# Substitutions in a nanobody designed against a KTSC domain-containing protein

The target is a bacterial KTSC domain-containing protein.

Target sequence: MERYKNTGGNSGISFFETGTDYILVKFSDTARPYKYSYQKAGCCHVEKMKALARKGSGLNTYINQYVKDLYD

Starting nanobody, numbered sequentially along the chain: QVQLQESGGGLVQPGGSLRLSCAASGRTISNYNMSWFRQAPGKEREFVAVAAKGGGTKFYADSVQGRFTVSRDDAKNTVYLQMNSLKPEDTAVYYCAIEIRGSGGDHRLYWGQGTQVTVSS

A model of the two together, with the target as the first chain:
């Protein structure tokens, strides 16, 4: 997995990993990563999340606002 | 049930421009997110751009941001990809896709046939 830069400071995300149709997000306070797939969250959300993950800010806020329950 | 046909591909020099079209039939696209993907030889298919339904957000892969513009004309049931400042790295088969949510709540992408874009060195 790749380290999430967390340039905004106090994000709850430590790591992420991207695949063709998904993103894995490892939250600091959980034992396992969460998978957000095209199938569950839709292509639009997943691709936006990949962009935020690579940027290193805004990913946790986006998850809470738009995809909170849309993991595999 | 839904069919997508891409067109407008071709051979272009680096720095050139092309405009791709994706004509949809079997469904009206007005209520669906429409997207472009591409697949270069030996690589997996990758996301390029999305035009969200309802005049919503457009956004792009980092590699094409600022050079490509996605648009949609729901009255003509057609989606477009304007590609400017083309680079050899943009050489690929470009696919249009429609995102449809099934009755179980899962999303699926349905793909067009693809159109070849070749940017000569």
């Amino acid at each position: 997995m790749e380290r999430y830069k967390n340039t905004g400071g106090n994000s709850g995300i430590s790591f992420f990993e991207t695949g063709t149709d998904y993103i894995l997000v490892k939250f600091s306070d959980t034992a396992r990563p969460y998978k957000y797939s095209y199938q569950k969250a839709g292509c639009c959300h997943v691709e936006k999340m990949k962009a935020l993950a690579r940027k290193g800010s805004g990913l946790n806020t986006y998850i809470n606002q738009y995809v909170k329950d849309l993991y595999d | 049930q839904v069919q997508l046909q891409e067109s407008g591909g071709g051979l272009v020099q680096p720095g050139g421009s092309l405009r791709l079209s994706c004509a949809a039939s079997g469904r009206t696209i007005s209520n669906y997110n429409m997207s472009w993907f591409r697949q270069a030889p030996g690589k997996e298919r990758e996301f390029v751009a999305v035009a969200a339904k309802g005049g919503g957000t457009k956004f792009y892969a980092d590699s094409v941001q600022g050079r490509f513009t996605v648009s949609r004309d729901d009255a003509k049931n057609t989606v477009y990809l304007q590609m400017n400042s083309l680079k050899p790295e943009d050489t690929a088969v470009y696919y249009c896709a429609i995102e449809i949510r099934g009755s179980g709540g899962d999303h699926r992408l349905y793909w067009g046939q693809g159109t070849q874009v070749t940017v000569s060195s």

All structures and binding effects here are computed, and would need experiments to confirm them.

## E99Q, G105V and D106G

The starting nanobody is the reference. In its CDR3, Glu99 packs against target Gly42 and hydrogen-bonds to the Cys43 backbone, Gly105 grazes target Gln39, and Asp106 hydrogen-bonds to Gln39 and forms a salt bridge with Lys40. As a result of these substitutions, predicted affinity is lost. The mutant has no reliable pose. Removing both carboxylates may be responsible, but the changes cannot be separated.

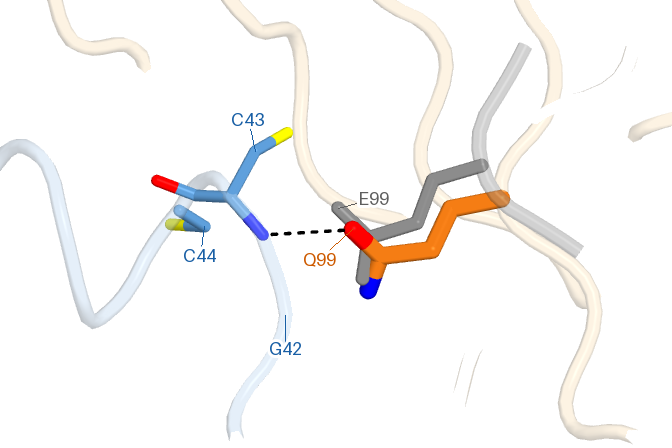
E99Q near target Gly42, Cys43 and Cys44, with the old side chain gray, the new one orange and target residues blue. Each close-up shows one of several predicted models, with close polar atoms joined by dashes; the discussion ignores those that don't recur across predictions.

## N33F and E99I

Asn33 in CDR1 brushes target Cys44, while Glu99 bonds to the Cys43 backbone. The mutant's modelled interface is likely worse than that of the reference. Its placement is uncertain, perhaps because isoleucine's side chain cannot accept a hydrogen bond.

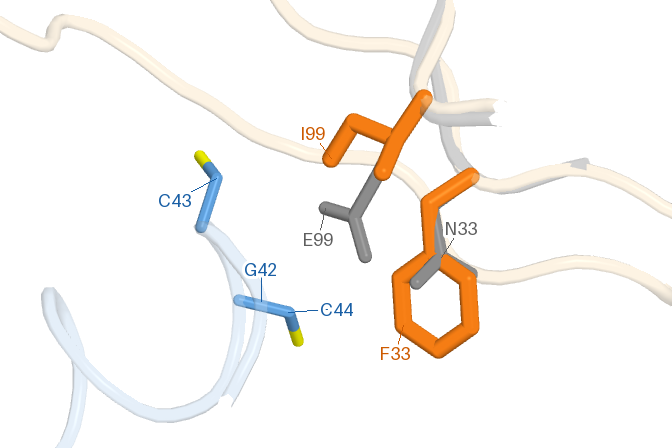
E99I and N33F, overlaid on the earlier pose, with target Gly42, Cys43 and Cys44.

## S35P and L109Y

Ser35 in CDR1 lightly contacts target Cys43, and Leu109 in CDR3 packs against target Tyr38 and Cys43. The predicted affinity of this mutant, set against the reference, comes out ahead, and it becomes the new reference.

Pro35 packs on Cys43, while Tyr109 keeps leucine's contacts and adds a hydrogen bond to the Cys43 backbone. Binder Asn33 settles against Cys44, although binder Phe37 and Phe47 leave Cys43 and Phe59 leaves target Glu47. Either substitution could supply the gain by fitting this helix more closely.

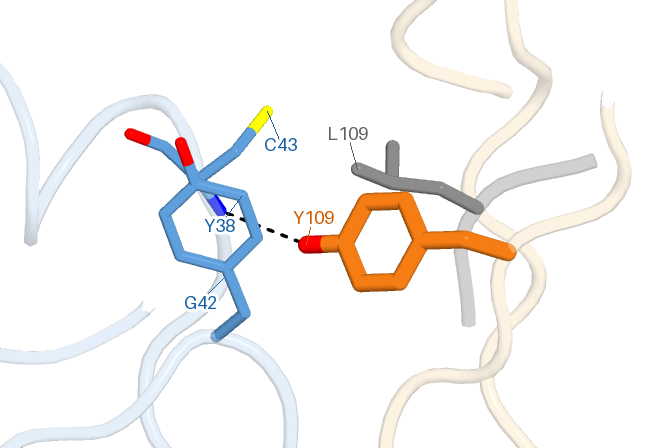
L109Y with target Tyr38, Gly42 and Cys43.

## E99R and D106G

Glu99 bonds to the target's Cys43 backbone, and Asp106 engages Gln39 and Lys40. With these substitutions, the binder appears in the model to bind much less tightly. No dependable pose emerges. Arginine cannot accept glutamate's hydrogen bond and glycine cannot form a salt bridge, so both may contribute.

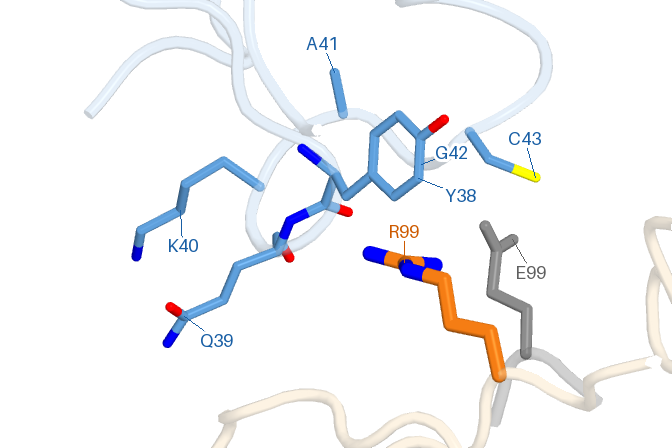
E99R, overlaid on the earlier pose, with target residues Tyr38 through Cys43.

## D106S and Y109R

Asp106 pairs with target Lys40, and Tyr109 lies against Tyr38 and Cys43. The two substitutions cause a large loss of predicted affinity. The binder's position is unresolved even with Glu99 intact, possibly because a charged arginine suits this nonpolar patch poorly or because serine gives up the salt bridge.

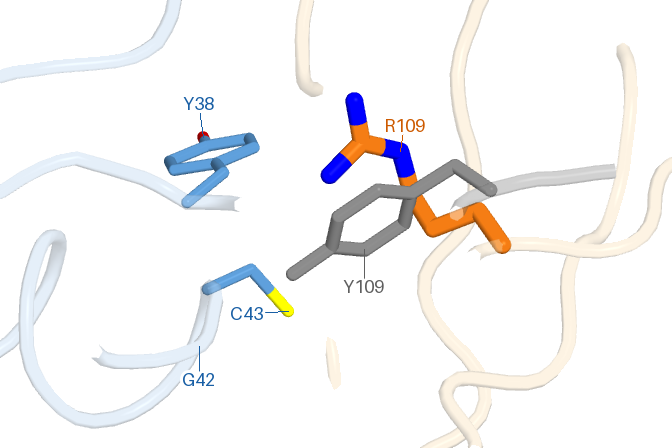
Y109R with target Tyr38, Gly42 and Cys43.

## R101W and H107A

In CDR3, Arg101 has no stable target contact. His107 packs on target Gln39 and Gly42 and forms a backbone-to-backbone hydrogen bond with Gln39. The modelled interface is likely better than that of the reference, and both substitutions are carried forward.

Trp101 covers target Lys40, Ala41 and Gly42. Ala107 releases Gly42 but still packs on Gln39 and keeps the backbone bond, which needs no particular side chain. A broad indole plausibly suits the exposed surface around such small residues, though neither change is tested alone.

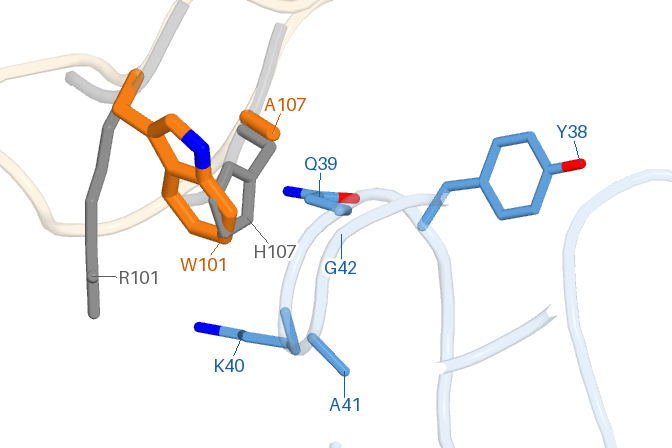
H107A and R101W with target residues Tyr38 through Gly42.

## E99F

Glu99 hydrogen-bonds to the backbone of target Cys43. The computed affinity of the E99F mutant comes out far behind the reference. No credible pose remains. This single substitution shows that position 99 matters in itself, probably because a bulky ring cannot replace a carboxylate as a partner for the backbone.

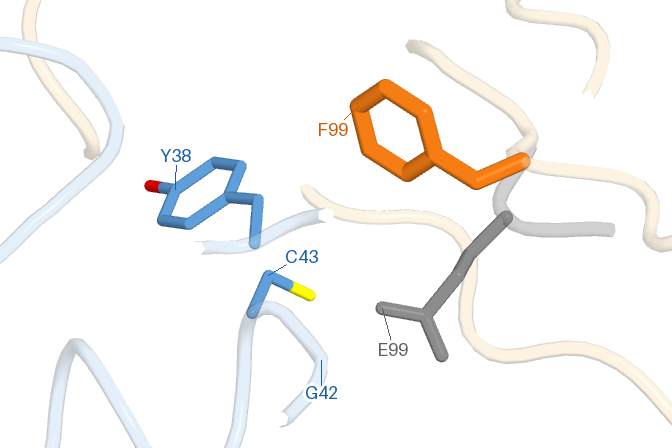
E99F, overlaid on the earlier pose, with target Tyr38, Gly42 and Cys43.

## Y32H, A52Y and T57S

Tyr32 in CDR1 and Ala52 and Thr57 in CDR2 make no lasting contact with the target. With these substitutions, the binder is predicted to bind more tightly, and the mutant becomes the reference. Tyr52 reaches target Cys44, while His32 and Ser57 stay out of contact. The added packing is the most evident explanation, although the other changes could act indirectly.

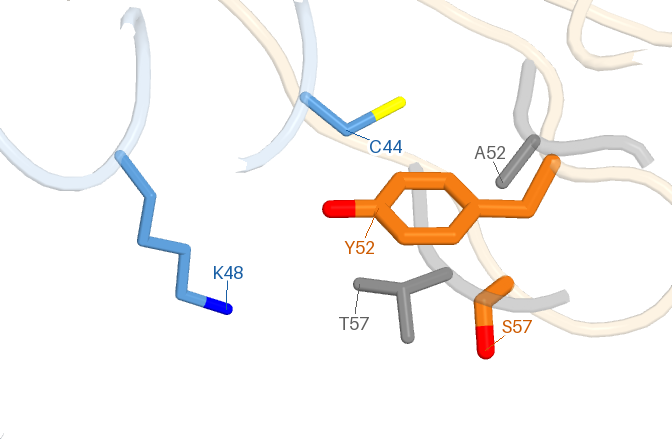
A52Y and T57S with target Cys44 and Lys48.

## W101V and D106T

Trp101 covers target Lys40, Ala41 and Gly42, and Asp106 bonds to Gln39 and Lys40. As a result of these substitutions, much predicted affinity is lost. Val101 no longer holds a contact, and Thr106 only packs on Gln39, without the hydrogen bond or salt bridge. Both side chains seem too short to engage Lys40.

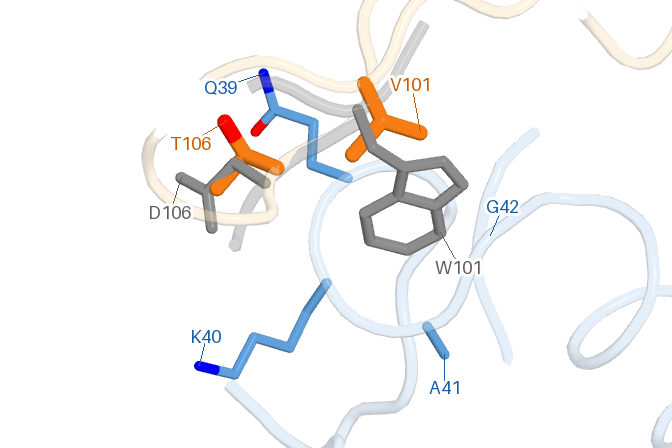
W101V and D106T with target Gln39, Lys40, Ala41 and Gly42.

## G102L

Gly102 in CDR3 has no steady contact with the target. The modelled interface of G102L is likely about equal to that of the reference, which is retained. Leu102 also stays clear of the target, so its hydrophobic side chain presumably has nothing to pack against.

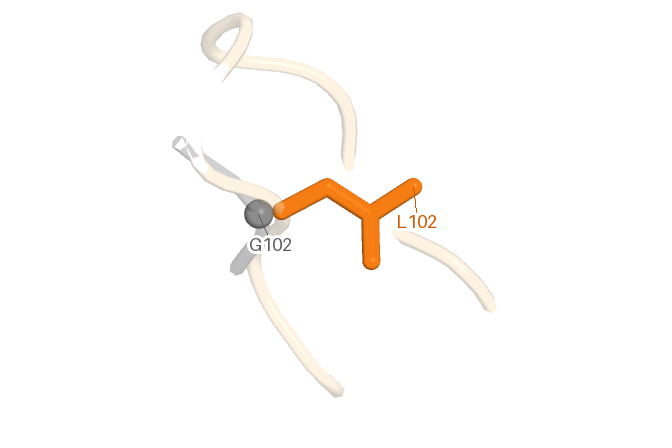
G102L, with no target residue near enough to draw.

## N33V, E99V and Y109L

Asn33 packs on target Cys44, Glu99 and Tyr109 bond to the Cys43 backbone, and Tyr109 also touches Tyr38. Set against the reference, this mutant's predicted affinity comes out far behind. It cannot be placed reliably. Loss of Glu99 is a likely cause, given E99F, but the other changes may add to it.

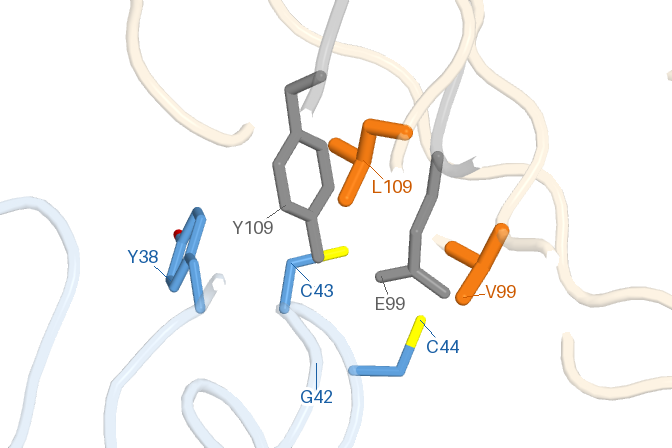
Y109L and E99V with target Tyr38, Gly42, Cys43 and Cys44.

## F59Y and E99D

Phe59 in CDR2 rests on target Glu47 and Lys48, and Glu99 bonds to the Cys43 backbone. With these substitutions, the modelled binder appears to bind far less tightly. The pose is undetermined. Aspartate keeps the charge but is one carbon shorter, suggesting that reach matters, although the new hydroxyl on Tyr59 could also be responsible.

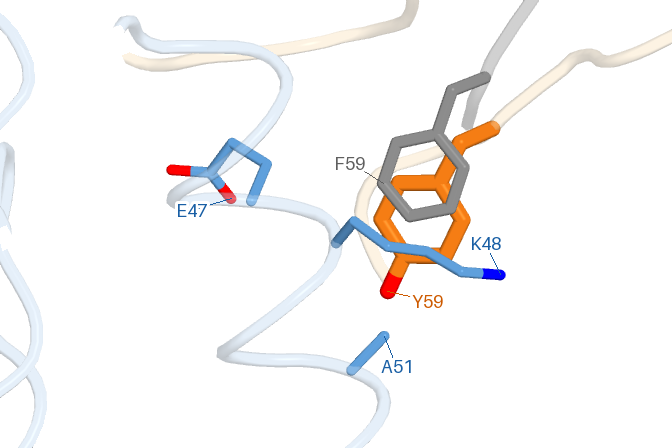
F59Y with target Glu47, Lys48 and Ala51.

## N33Y, E99P and G105Y

Asn33 contacts target Cys44, Glu99 bonds to Cys43, and Gly105 skims Gln39 and Lys40. These substitutions bring a steep loss of predicted affinity. No trustworthy pose is found. Proline removes the carboxylate and restricts the CDR3 backbone, while the tyrosines may crowd the interface.

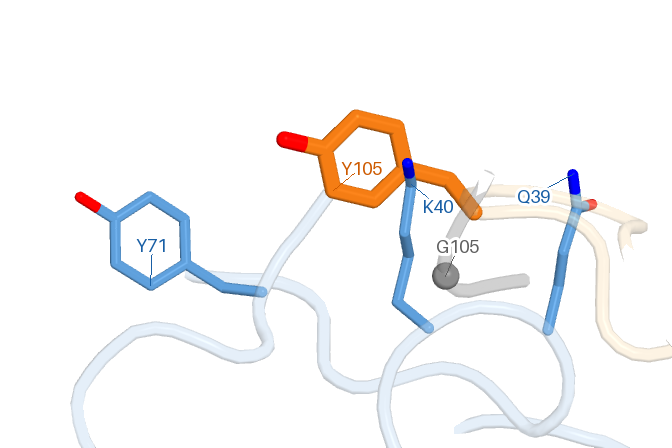
G105Y, overlaid on the earlier pose, with target Gln39, Lys40 and Tyr71.

## H32N and D106Y

His32 makes no consistent target contact. Asp106 packs on target Gln39 and Lys40, with a hydrogen bond to the first and a salt bridge to the second. The modelled interface is likely about as good as that of the reference, which stays unchanged.

Asn32 remains out of contact. Tyr106 keeps the packing without the polar bonds, and binder Tyr109 gains a hydrogen bond to the target's Tyr38 backbone. The salt bridge therefore seems replaceable when other contacts compensate.

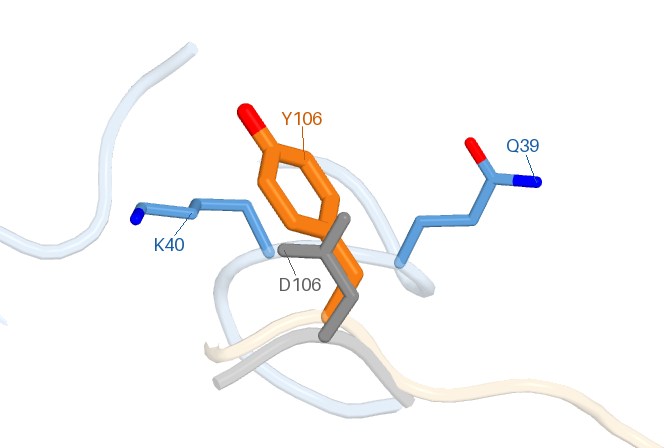
D106Y with target Gln39 and Lys40.

## F59R, E99Y and W101G

Phe59 packs on target Glu47 and Lys48, Glu99 bonds to Cys43, and Trp101 spans Lys40 to Gly42. The mutant's computed affinity comes out behind the reference.

The pose shifts. Arg59 forms a salt bridge and a backbone hydrogen bond with target Glu47 and touches Ala51, but sits near the like-charged Arg54. Tyr99 bonds to the target's Ala41 backbone and packs on Gly42, Cys44 and His45. Gly101 holds no contact, and the bond from binder Glu44 to target Thr20 disappears. The new contacts apparently fail to offset these losses and the repulsion.

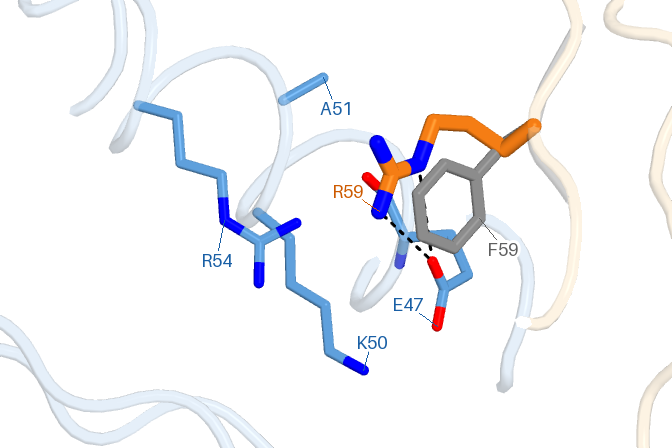
F59R, with the old binder overlaid on the new pose, beside target Glu47, Lys50, Ala51 and Arg54.

## Y52F, F59Y and E99K

Tyr52 touches target Cys44, Phe59 lies on Glu47 and Lys48, and Glu99 bonds to Cys43. With these substitutions, the binder is expected to bind much less tightly. Its placement is unreliable. Lysine reverses the charge at 99 and cannot accept the hydrogen bond, which probably matters more than the hydroxyl changes.

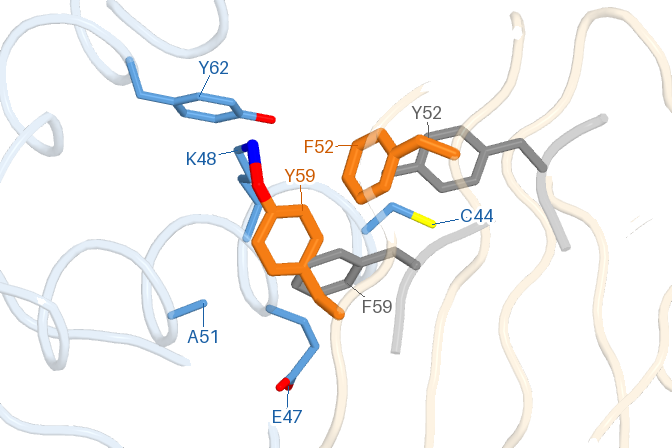
F59Y and Y52F with target Cys44, Glu47, Lys48, Ala51 and Tyr62.

## D106P and Y109F

Asp106 engages target Gln39 and Lys40, while Tyr109 packs on Tyr38 and Cys43 and bonds to the Cys43 backbone. As a result of these substitutions, predicted affinity falls sharply. The model settles on no dependable pose. Proline may distort CDR3 as well as removing polar bonds, and the effect of losing the tyrosine hydroxyl cannot be read separately.

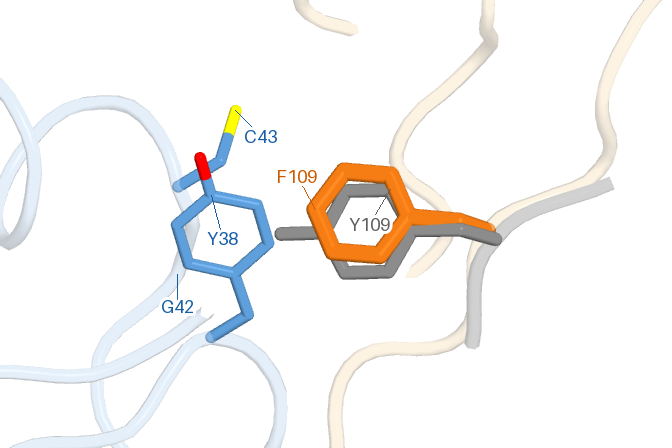
Y109F with target Tyr38, Gly42 and Cys43.

## Y109V

Tyr109 packs on target Tyr38 and Cys43 and hydrogen-bonds to the Cys43 backbone. The modelled interface of Y109V is likely better than that of the reference, and the substitution is kept.

Val109 preserves the packing without the hydrogen bond, so that bond is dispensable. Binder Pro35 moves from Cys43 to Cys44, Tyr52 leaves Cys44, Phe37 gains target Glu47, and Phe59 trades Glu47 for Ala51. The smaller side chain may let the binder seat more comfortably.

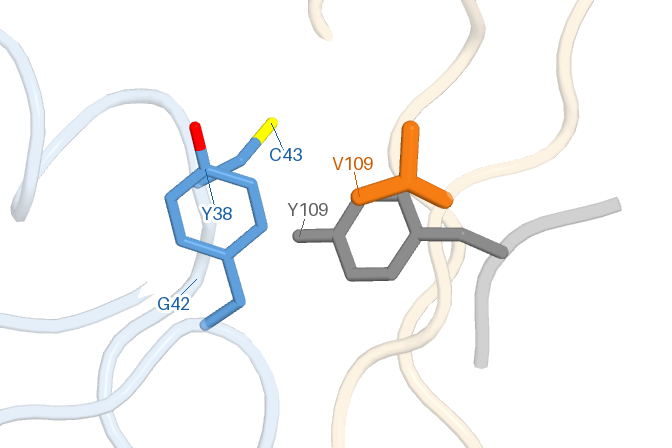
Y109V with target Tyr38, Gly42 and Cys43.

## G105F and V109L

Gly105 grazes target Gln39 and Lys40, and Val109 packs on Tyr38 and Cys43. Set against the reference, this mutant's predicted affinity comes out far behind.

Phe105 only brushes target Gln39, Lys40 and Leu70, and Leu109 keeps valine's partners. Binder Pro35 and Phe37 return to Cys43, but Glu99 loses its packing on Cys43 and Cys44. Added bulk at either position may displace this key residue.

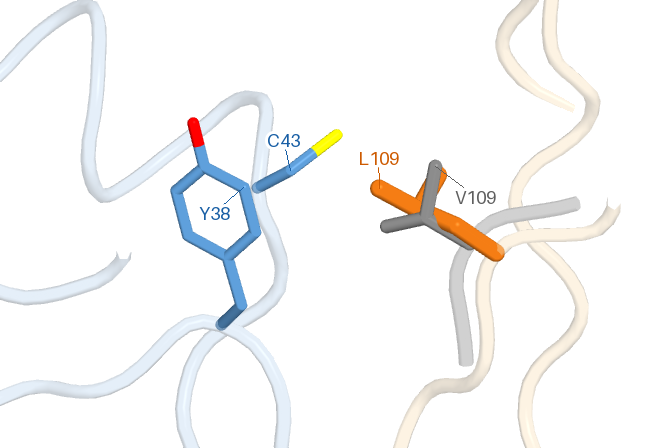
V109L with target Tyr38 and Cys43.

## The final design and what the target favors

The best design is the Y109V mutant, which differs from the start by Y32H, S35P, A52Y, T57S, R101W, H107A and L109V. Its interface is confidently modelled, and it is predicted to bind far better than the starting nanobody.

Final sequence: QVQLQESGGGLVQPGGSLRLSCAASGRTISNHNMPWFRQAPGKEREFVAVAYKGGGSKFYADSVQGRFTVSRDDAKNTVYLQMNSLKPEDTAVYYCAIEIWGSGGDARVYWGQGTQVTVSS

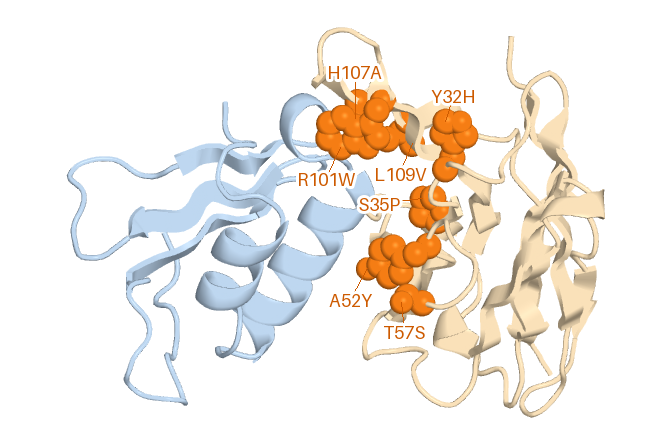
The final complex, with the target pale blue, the binder pale orange and side chains that differ from the start as orange spheres.

The predictions favor a binder whose CDR3 grips the target from Tyr38 to Cys44. Glutamate at 99 is the clearest preference. It ends up hydrogen-bonded to the backbones of target Cys43 and Cys44, and every mutant replacing it fares worse, though only E99F tests it alone.

Around it, the models favor compact, nonpolar valine at 109 against target Tyr38 and Cys43, and broad tryptophan at 101 over Ala41 and Gly42. Alanine suffices at 107, where the backbone bonds to target Gln39. Position 106 seems to need a side chain that engages both Gln39 and Lys40, either through aspartate's polar bonds or through tyrosine's packing.

Outside CDR3, binder Asn33, Pro35 and Val50 enclose target Cys44. Aromatic Phe37 and Phe47 rest on target Glu47, Phe59 covers Lys48 and Ala51, and binder Glu44 bonds to target Thr20.

The predictions argue against replacing Glu99. Less certainly, since these changes come with others, they disfavor shrinking Trp101, placing glycine, serine, threonine or proline at 106, adding bulk at 105, or putting a positive charge at 109. Hydrophobic bulk at 102, which does not reach the target, brings no predicted benefit.